# Substitutions in a minibinder against very short patch repair endonuclease

## Starting design

The starting design was a 63-residue, three-helix minibinder modelled against bacterial very short patch repair endonuclease.

Target sequence: MADKLTKAARSALMSRVKQRHTAPELLIRSLLHRAGFRFRLHSPKLPGRPDIIFPGRRKVVFVHGCFWHGHDCRRGKAPSSNKRFWQKKISGNRLRDEQTIGRLKELGWESFIVWECETKEAEIITGKLAQFLE

Starting binder sequence: QEFLSREELESFKADLIEYAESTDFDLDEIEEFIDALREAFDENGMSAEAFMDLVEKFFGIRQ

Predicted complex (target, then binder):
């Protein structure tokens, strides 16, 4: 069913959306930069609009919020209220994530997922990223 | 497909505030966004799907 928002209301709402970068994204970019990796932040033509792109290596990194992408961790726990709506939304995000990774692989791109909770262990996640990027 | 009731909107708002308090998000920004969502809801109504899509985009979730 189509959204019934006025054009002005939708435009105002969407302008607020484009001003956000998550703290986990910023942390991972910092870790990669300090580890000596070069990357790009934008490629609107790649499926899923990856957070971090390594064109020469044909590799991408997604930094996922544990709640919104349904990670099997404490921060990934869905709300106890409104379970039907949240479960449907999170399940849809997980399916889309799978489809996006498949689409990227078909295009010759490898994908790595960094979960929000993994950013707490900077040395470990830096090592995993370095291994992925070899 | 389903349109939100006023009660459902307020319930989702509470869920979002609770979530946001566990994050680094600026609560003033979140409240401004939720106020804008409520205004749009009052003017036009809003499906649950549209509501959740806008919320996800606000929190930086990729589509």
């Amino acid at each position: 069913m189509a959204d019934k928002l006025t054009k002005a209301a939708r435009s105002a709402l969407m302008s607020r959306v484009k001003q956000r970068h998550t703290a986990p994204e910023l942390l991972i970019r910092s870790l990669l930069h300090r580890a000596g990796f070069r990357f790009r932040l934008h490629s609107p033509k790649l499926p899923g609009r990856p957070d971090i792109i390594f064109p020469g290596r044909r590799k991408v990194v997604f930094v996922h919020g544990c709640f919104w992408h349904g990670h099997d961790c404490r921060r990934g726990k869905a709300p106890s209220s409104n379970k039907r709506f949240w479960q449907k939304k999170i399940s849809g995000n997980r399916l889309r994530d799978e489809q996006t990774i498949g689409r990227l692989k078909e295009l010759g791109w490898e994908s790595f997922i960094v979960w929000e909770c993994e950013t707490k262990e900077a040395e470990i996640i830096t090592g995993k990223l370095a291994q992925f990027l070899e | 497909q389903e349109f939100l009731s006023r009660e459902e909107l307020e319930s989702f708002k509470a869920d979002l505030i609770e979530y946001a308090e566990s994050t680094d998000f600026d609560l003033d920004e979140i409240e401004e966004f939720i106020d804008a969502l409520r205004e749009a809801f009052d003017e036009n109504g809003m499906s649950a799907e549209a509501f959740m899509d806008l919320v996800e985009k606000f929190f930086g979730i990729r589509q």

Binder helices 1 and 3 lay against an aromatic patch formed by target Phe67, Trp68, Phe85 and Trp86. Beside it, binder Ser11 and Asp15 hydrogen-bonded to target Asn82, while binder Glu29 and Glu56 formed salt bridges with target Arg20 and Lys89, respectively.

All structures and changes in binding were computed, not measured. Each round altered the binder and compared it with the baseline, the best design up to that point.

## Round 1: F12M, A36M and L54D

Together, F12M, A36M and L54D, one in each helix, reduced predicted binding. Binder Phe12 had rested on target Asn82 and Phe85, Ala36 had grazed target Leu13 and Arg16, and Leu54 had met target Met14. The variant could not be placed reliably. A carboxylate beside methionine may have been unfavorable, but the three effects were not separable.

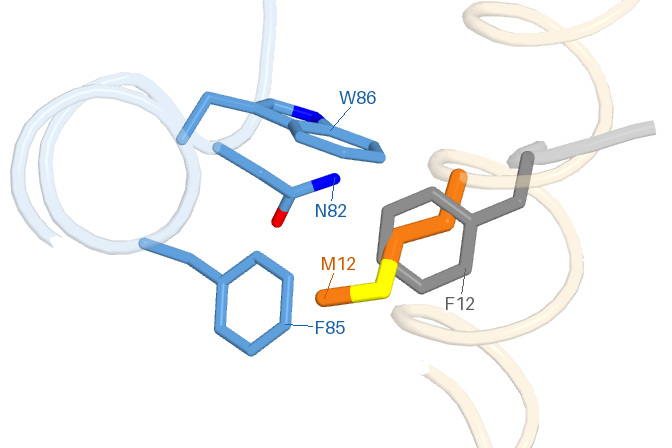
F12M is shown with the old side chain in gray, the new one in orange, and target Asn82, Phe85 and Trp86 in blue. Each close-up shows one of several predicted models, with close polar atoms joined by dashes; the text counts only contacts that most of the models share.

## Round 2: F12L

Predicted binding improved with F12L in helix 1. Leucine kept the contacts with target Asn82 and Phe85 and also reached Trp86, while binder Phe51 came against target Phe85. A smaller aliphatic side chain probably fitted these rings better than a rigid phenyl group. F12L entered the baseline.

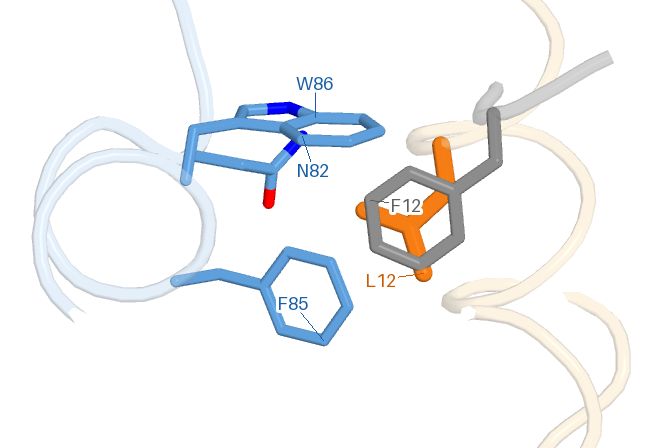
F12L is shown beside target Asn82, Phe85 and Trp86.

## Round 3: Y19W

Y19W, further along helix 1, gave a predicted gain and was carried forward. Both side chains lay against target Phe67, but the broader indole may have covered it more fully. The gain came although binder Ile61 lost contact with target His69 and binder Arg62 lost its salt bridge to target Glu25.

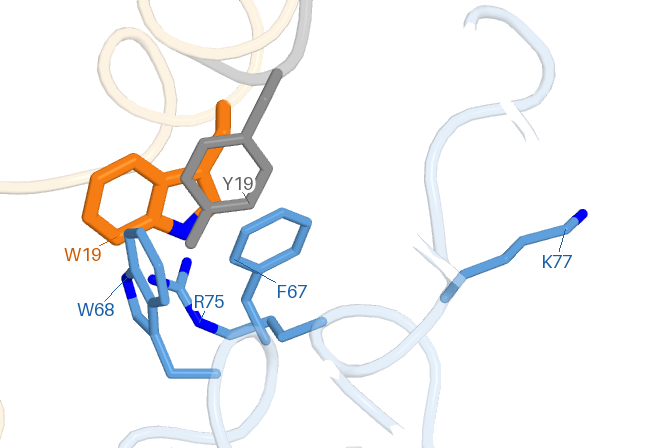
Y19W is shown with target Phe67, Trp68, Arg75 and Lys77.

## Round 4: S11Y

Predicted affinity fell with S11Y in helix 1. Serine had hydrogen-bonded to target Asn82, whereas tyrosine only brushed it. Tyrosine carries its hydroxyl much further from the backbone, presumably too far to make the same bond. Ser11 was retained.

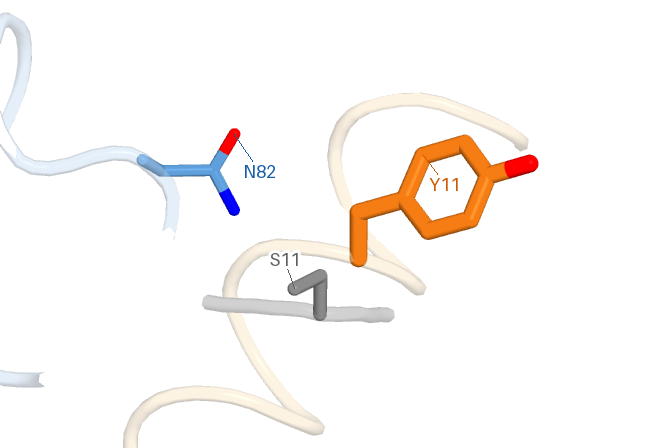
S11Y is shown next to target Asn82.

## Round 5: S47T

The loop substitution S47T left predicted binding essentially unchanged and was not adopted. Serine had made only marginal contact with target Asp3, and threonine had no consistent partner, so the position appeared to contribute little.

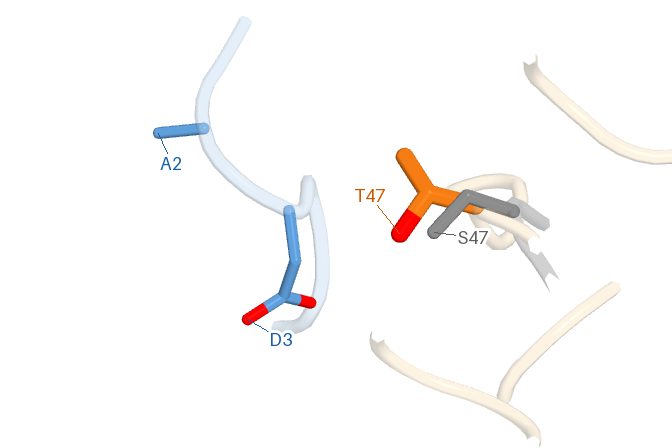
S47T is shown with target Ala2 and Asp3.

## Round 6: F3L

F3L, in the binder's N-terminal loop, made no appreciable difference to predicted affinity. Leucine gave up the contact with target Met1, while binder Ile61 and Arg62 regained target His69 and Glu25, respectively. These changes may have been minor or may have offset each other. The baseline kept Phe3.

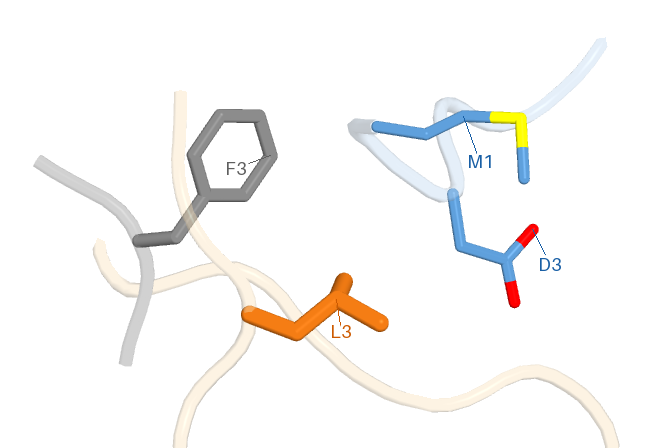
F3L is shown with target Met1 and Asp3.

## Round 7: L16F, F41A and F59Y

The combination of L16F, F41A and F59Y was predicted to diminish binding sharply and was discarded. In the baseline, Leu16 in helix 1 had pressed against target Trp86, loop residue Phe41 had lacked a stable target contact, and Phe59 in helix 3 had skimmed target Trp68. No dependable pose emerged. Crowding at the tryptophans was plausible, although this round alone could not assign the loss.

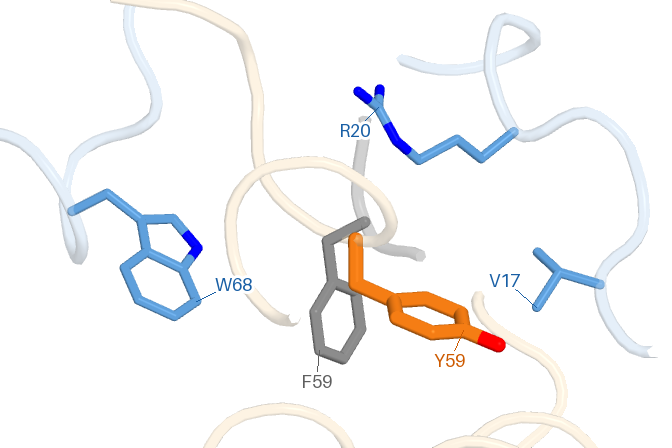
F59Y is shown with target Val17, Arg20 and Trp68.

## Round 8: R62I

With R62I in the C-terminal loop, predicted binding stayed about level. Arginine had no persistent target contact in this baseline, whereas isoleucine reached target Pro24 and Val63. Added nonpolar contact from the tail thus brought no evident benefit, and Arg62 remained.

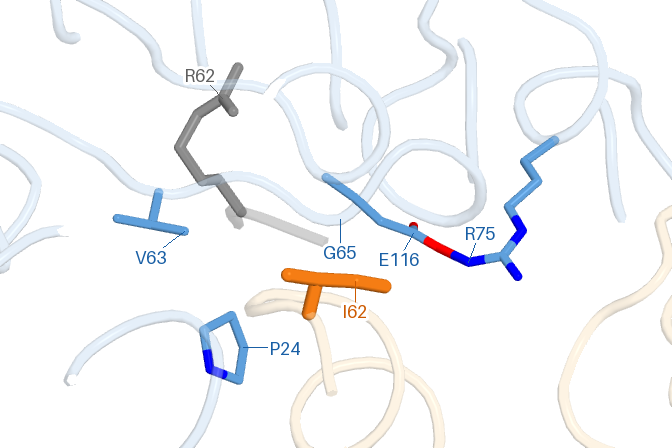
R62I is shown near target Pro24 and Val63, with the old binder superimposed on the new pose.

## Round 9: V55R

V55R in helix 3 caused a large predicted loss. Valine had sat against target Trp68, and the arginine variant had no well-defined binding mode. A long, charged side chain was probably hard to accommodate and costly to strip of water at this site. Val55 was kept.

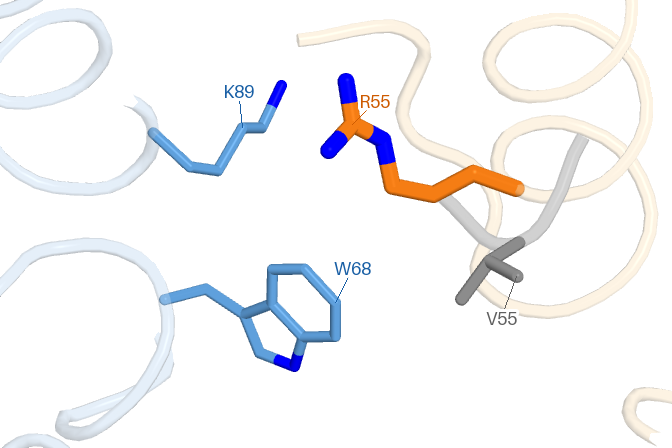
V55R is shown with target Trp68 and Lys89, with the variant superimposed on the earlier pose.

## Round 10: F33D

The helix 2 variant F33D was expected to be a weaker binder and was set aside. Phenylalanine had covered target Val17. Aspartate instead formed a salt bridge with target Arg20 and a hydrogen bond with target His21, and binder Val55 lost contact with target Trp68. The new polar interactions apparently did not repay the lost hydrophobic packing.

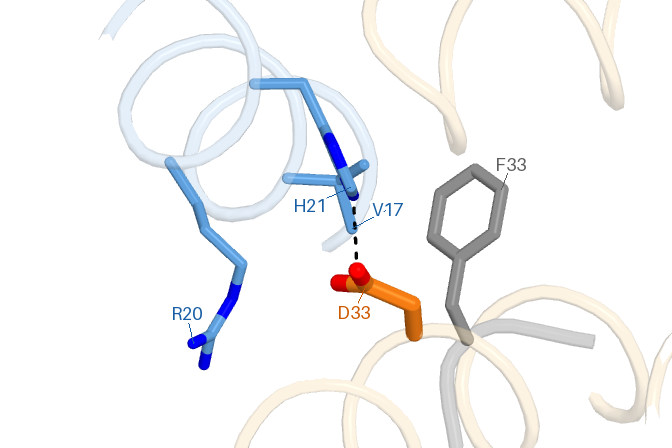
F33D is shown with target Val17, Arg20 and His21, with the old binder superimposed on the new pose.

## Round 11: L16F

On its own, L16F greatly reduced predicted binding, so Leu16 stayed. Leucine had contacted target Trp86, but the variant could not be positioned with confidence, suggesting that a ring did not fit there. This substitution was sufficient for a loss like that in round 7, though that did not establish that F41A and F59Y were harmless.

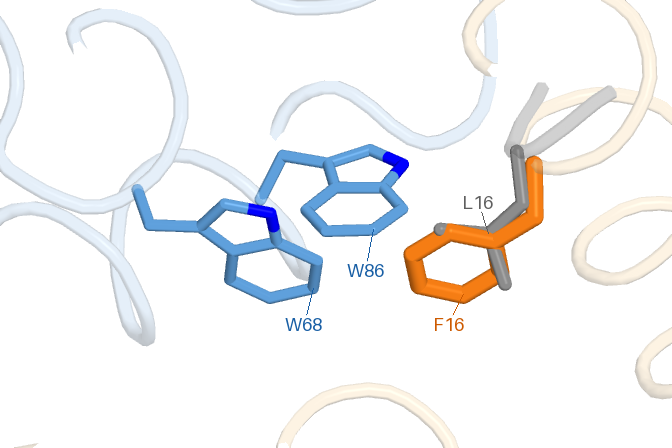
L16F is shown beside target Trp68 and Trp86.

## Round 12: D15Y

Predicted affinity fell steeply with D15Y in helix 1. Aspartate had hydrogen-bonded to target Ser81, Asn82 and Trp86 and lain against Pro79, whereas the variant yielded no trustworthy pose. A bulky phenol probably could not replace a compact carboxylate able to accept several hydrogen bonds. Asp15 was retained.

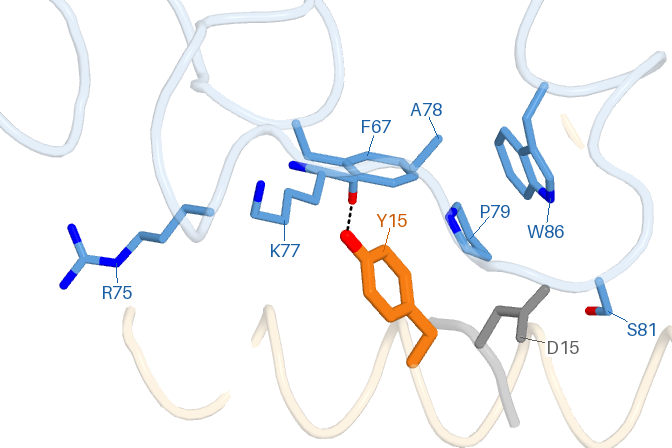
D15Y is shown among target residues including Pro79, Ser81 and Trp86.

## Round 13: F33A

F33A produced a large predicted loss and was dropped. It removed the ring that had met target Val17, and the binder's placement became uncertain. Together with F33D, this suggested a need for hydrophobic bulk here, either to cover the target or to support the binder's own helices.

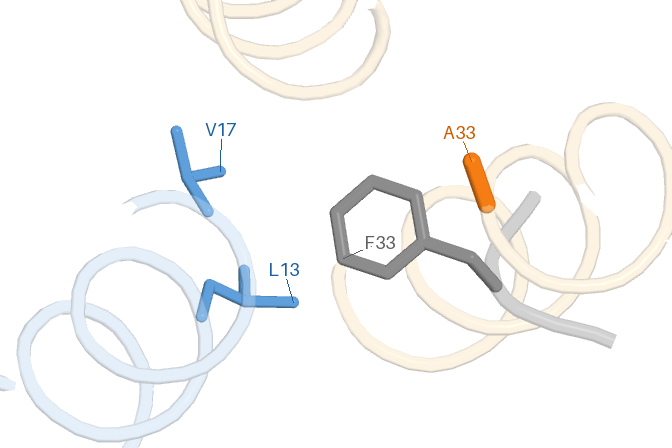
F33A is shown with target Leu13 and Val17.

## Round 14: W19E

W19E was predicted to diminish binding, and Trp19 remained. Glutamate still touched target Phe67, but the binder moved. Its Glu39 gained a salt bridge with target Arg16, while its Met52 and Glu56 came away from target Trp68. A broad aromatic face at position 19 may have helped seat the binder over the whole patch.

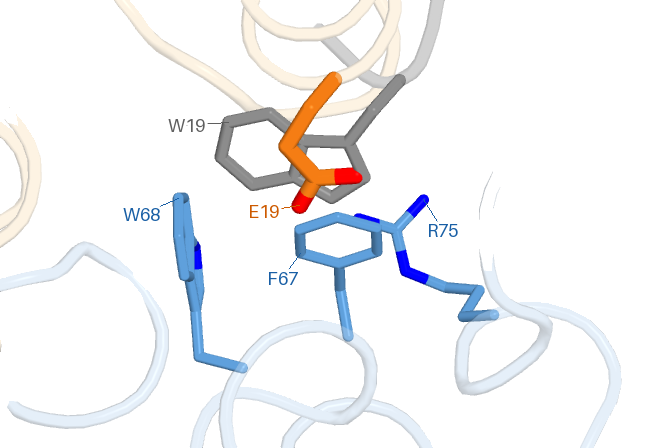
W19E is shown with target Phe67, Trp68 and Arg75.

## Round 15: L12G, E29D and R62M

A variant carrying L12G, E29D and R62M was expected to be a much weaker binder and was not kept. Binder Leu12 had contacted target Asn82, Phe85 and Trp86, Glu29 in helix 2 had paired with target Arg20, and Arg62 had lacked a consistent partner. The new complex was too uncertain to interpret. Glycine removes side-chain packing and tends to destabilize helices, making L12G a likely but unproven contributor.

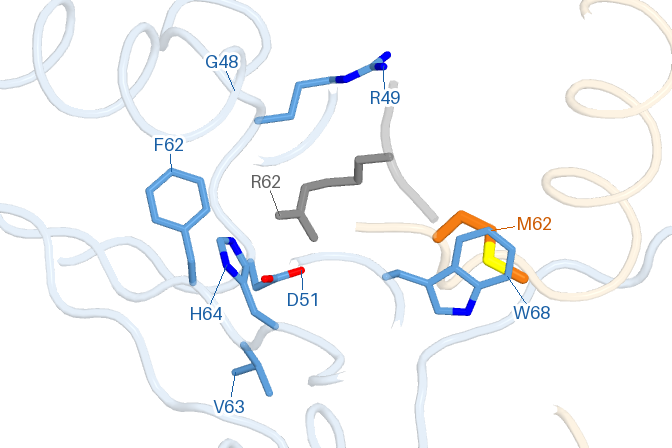
R62M is shown near target Arg49, Asp51 and Val63, with the variant superimposed on the earlier pose.

## Round 16: L12I

Predicted affinity rose sharply with L12I, which joined the baseline. Isoleucine kept leucine's contacts with target Phe85 and Trp86, but not with Asn82. The binder shifted, restoring the salt bridge from its Arg62 to target Glu25 and separating its Leu54 from target Leu13. Branching closer to the backbone may have suited the rings better, but the contacts did not explain the size of the gain.

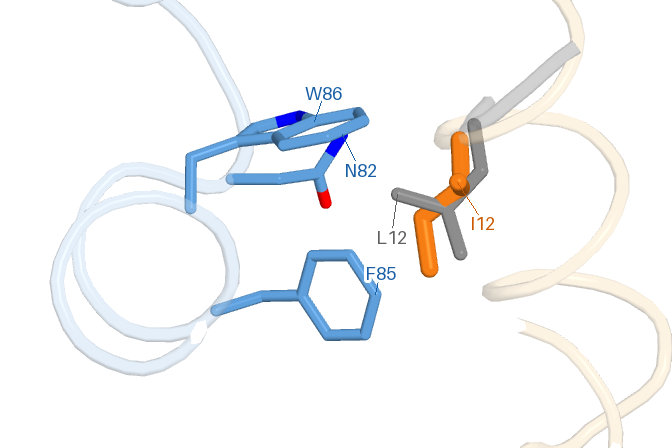
L12I is shown beside target Asn82, Phe85 and Trp86.

## Round 17: A48D, M52F and E56Q

A48D, M52F and E56Q, all in helix 3, were jointly predicted to boost binding and were carried forward. Where Ala48 had only grazed target Phe85, aspartate lay against it and formed salt bridges with target Lys88 and Lys89. Phe52 kept methionine's contacts with target Trp68, Phe85, Trp86 and Lys89. Gln56 gave up the salt bridge to target Lys89 but still met Trp68 and hydrogen-bonded to Asn93.

Elsewhere, binder Glu2 paired with target Arg84 and binder Phe51 met target Phe85, while binder Ser22 and Asn44 lost target Arg75 and Lys4, respectively. Both charge pairing and aromatic packing may have helped, but no substitution was tested alone.

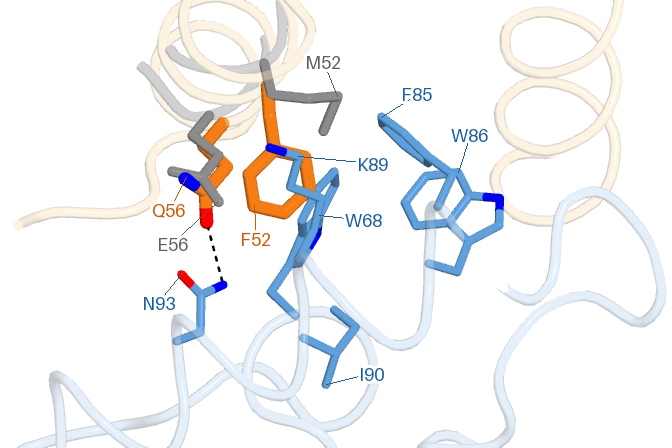
M52F and E56Q are shown with target Trp68, Phe85, Trp86, Lys89, Ile90 and Asn93.

## Round 18: F41K

Predicted binding was greatly reduced by the loop substitution F41K, which was rejected. In this baseline phenylalanine had rested on target Asp3 and Leu5, whereas lysine found no lasting partner. Binder Asp48 also lost its packing against target Phe85 and Lys89 and its salt bridge to Lys88. Contacts gained with target Arg20, Arg75 and Lys89 by other binder residues did not compensate. The ring may have steadied the loop leading into helix 3.

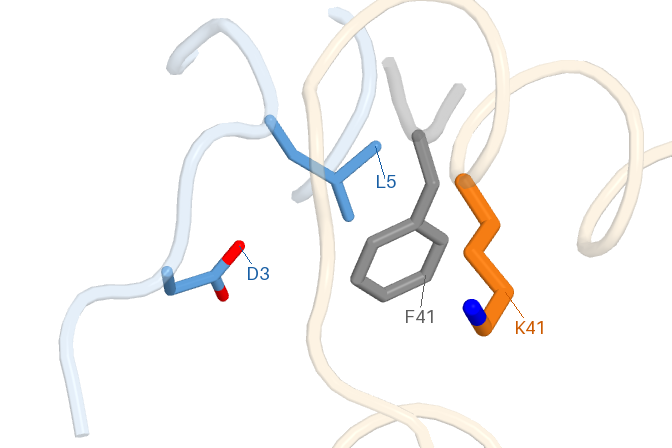
F41K is shown with target Asp3 and Leu5.

## Final design

The best design came from round 17 and differed from the start by F12I, Y19W, A48D, M52F and E56Q. Its predicted binding was much improved over the start, and its interface was modelled with confidence.

Final binder sequence: QEFLSREELESIKADLIEWAESTDFDLDEIEEFIDALREAFDENGMSDEAFFDLVQKFFGIRQ

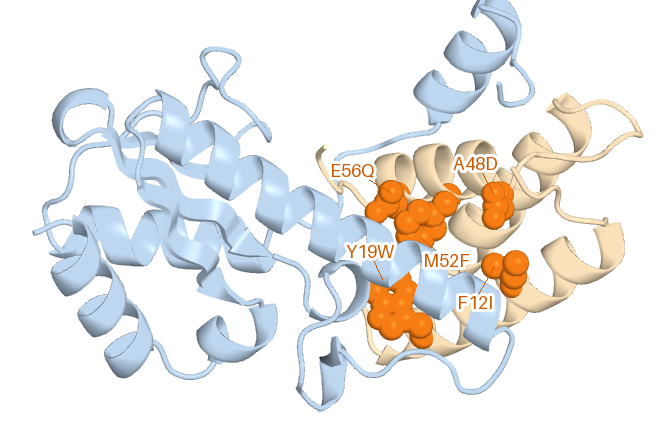
The final complex is shown with the target in pale blue, the binder in pale orange, and side chains that differ from the start as orange spheres.

## What the target wants from a binder

The predictions favored closely fitted hydrophobic cover for target Phe67, Trp68, Phe85 and Trp86. On the binder, this meant a branched aliphatic residue at position 12, with isoleucine the best tried, plus leucine at 16, tryptophan at 19 and valine at 55. Away from that patch, they favored phenylalanine at binder positions 33 and 41, facing target Val17 and Leu5, respectively.

Around the aromatic patch, the predictions favored short polar side chains, with binder Ser11 and Asp15 hydrogen-bonding at and around target Asn82. Binder Asp48, Phe52 and Gln56 were favored as a set, placing an acid by target Lys88 and Lys89, a ring among the target's aromatics and an amide by target Asn93. The single substitutions tried at binder positions 3, 47 and 62 mattered little.

The predictions argued against bulky rings at binder positions 11, 15 and 16, against removing the ring at 33, and against the charged replacements tried at 19, 33, 41 and 55, even where a new salt bridge formed.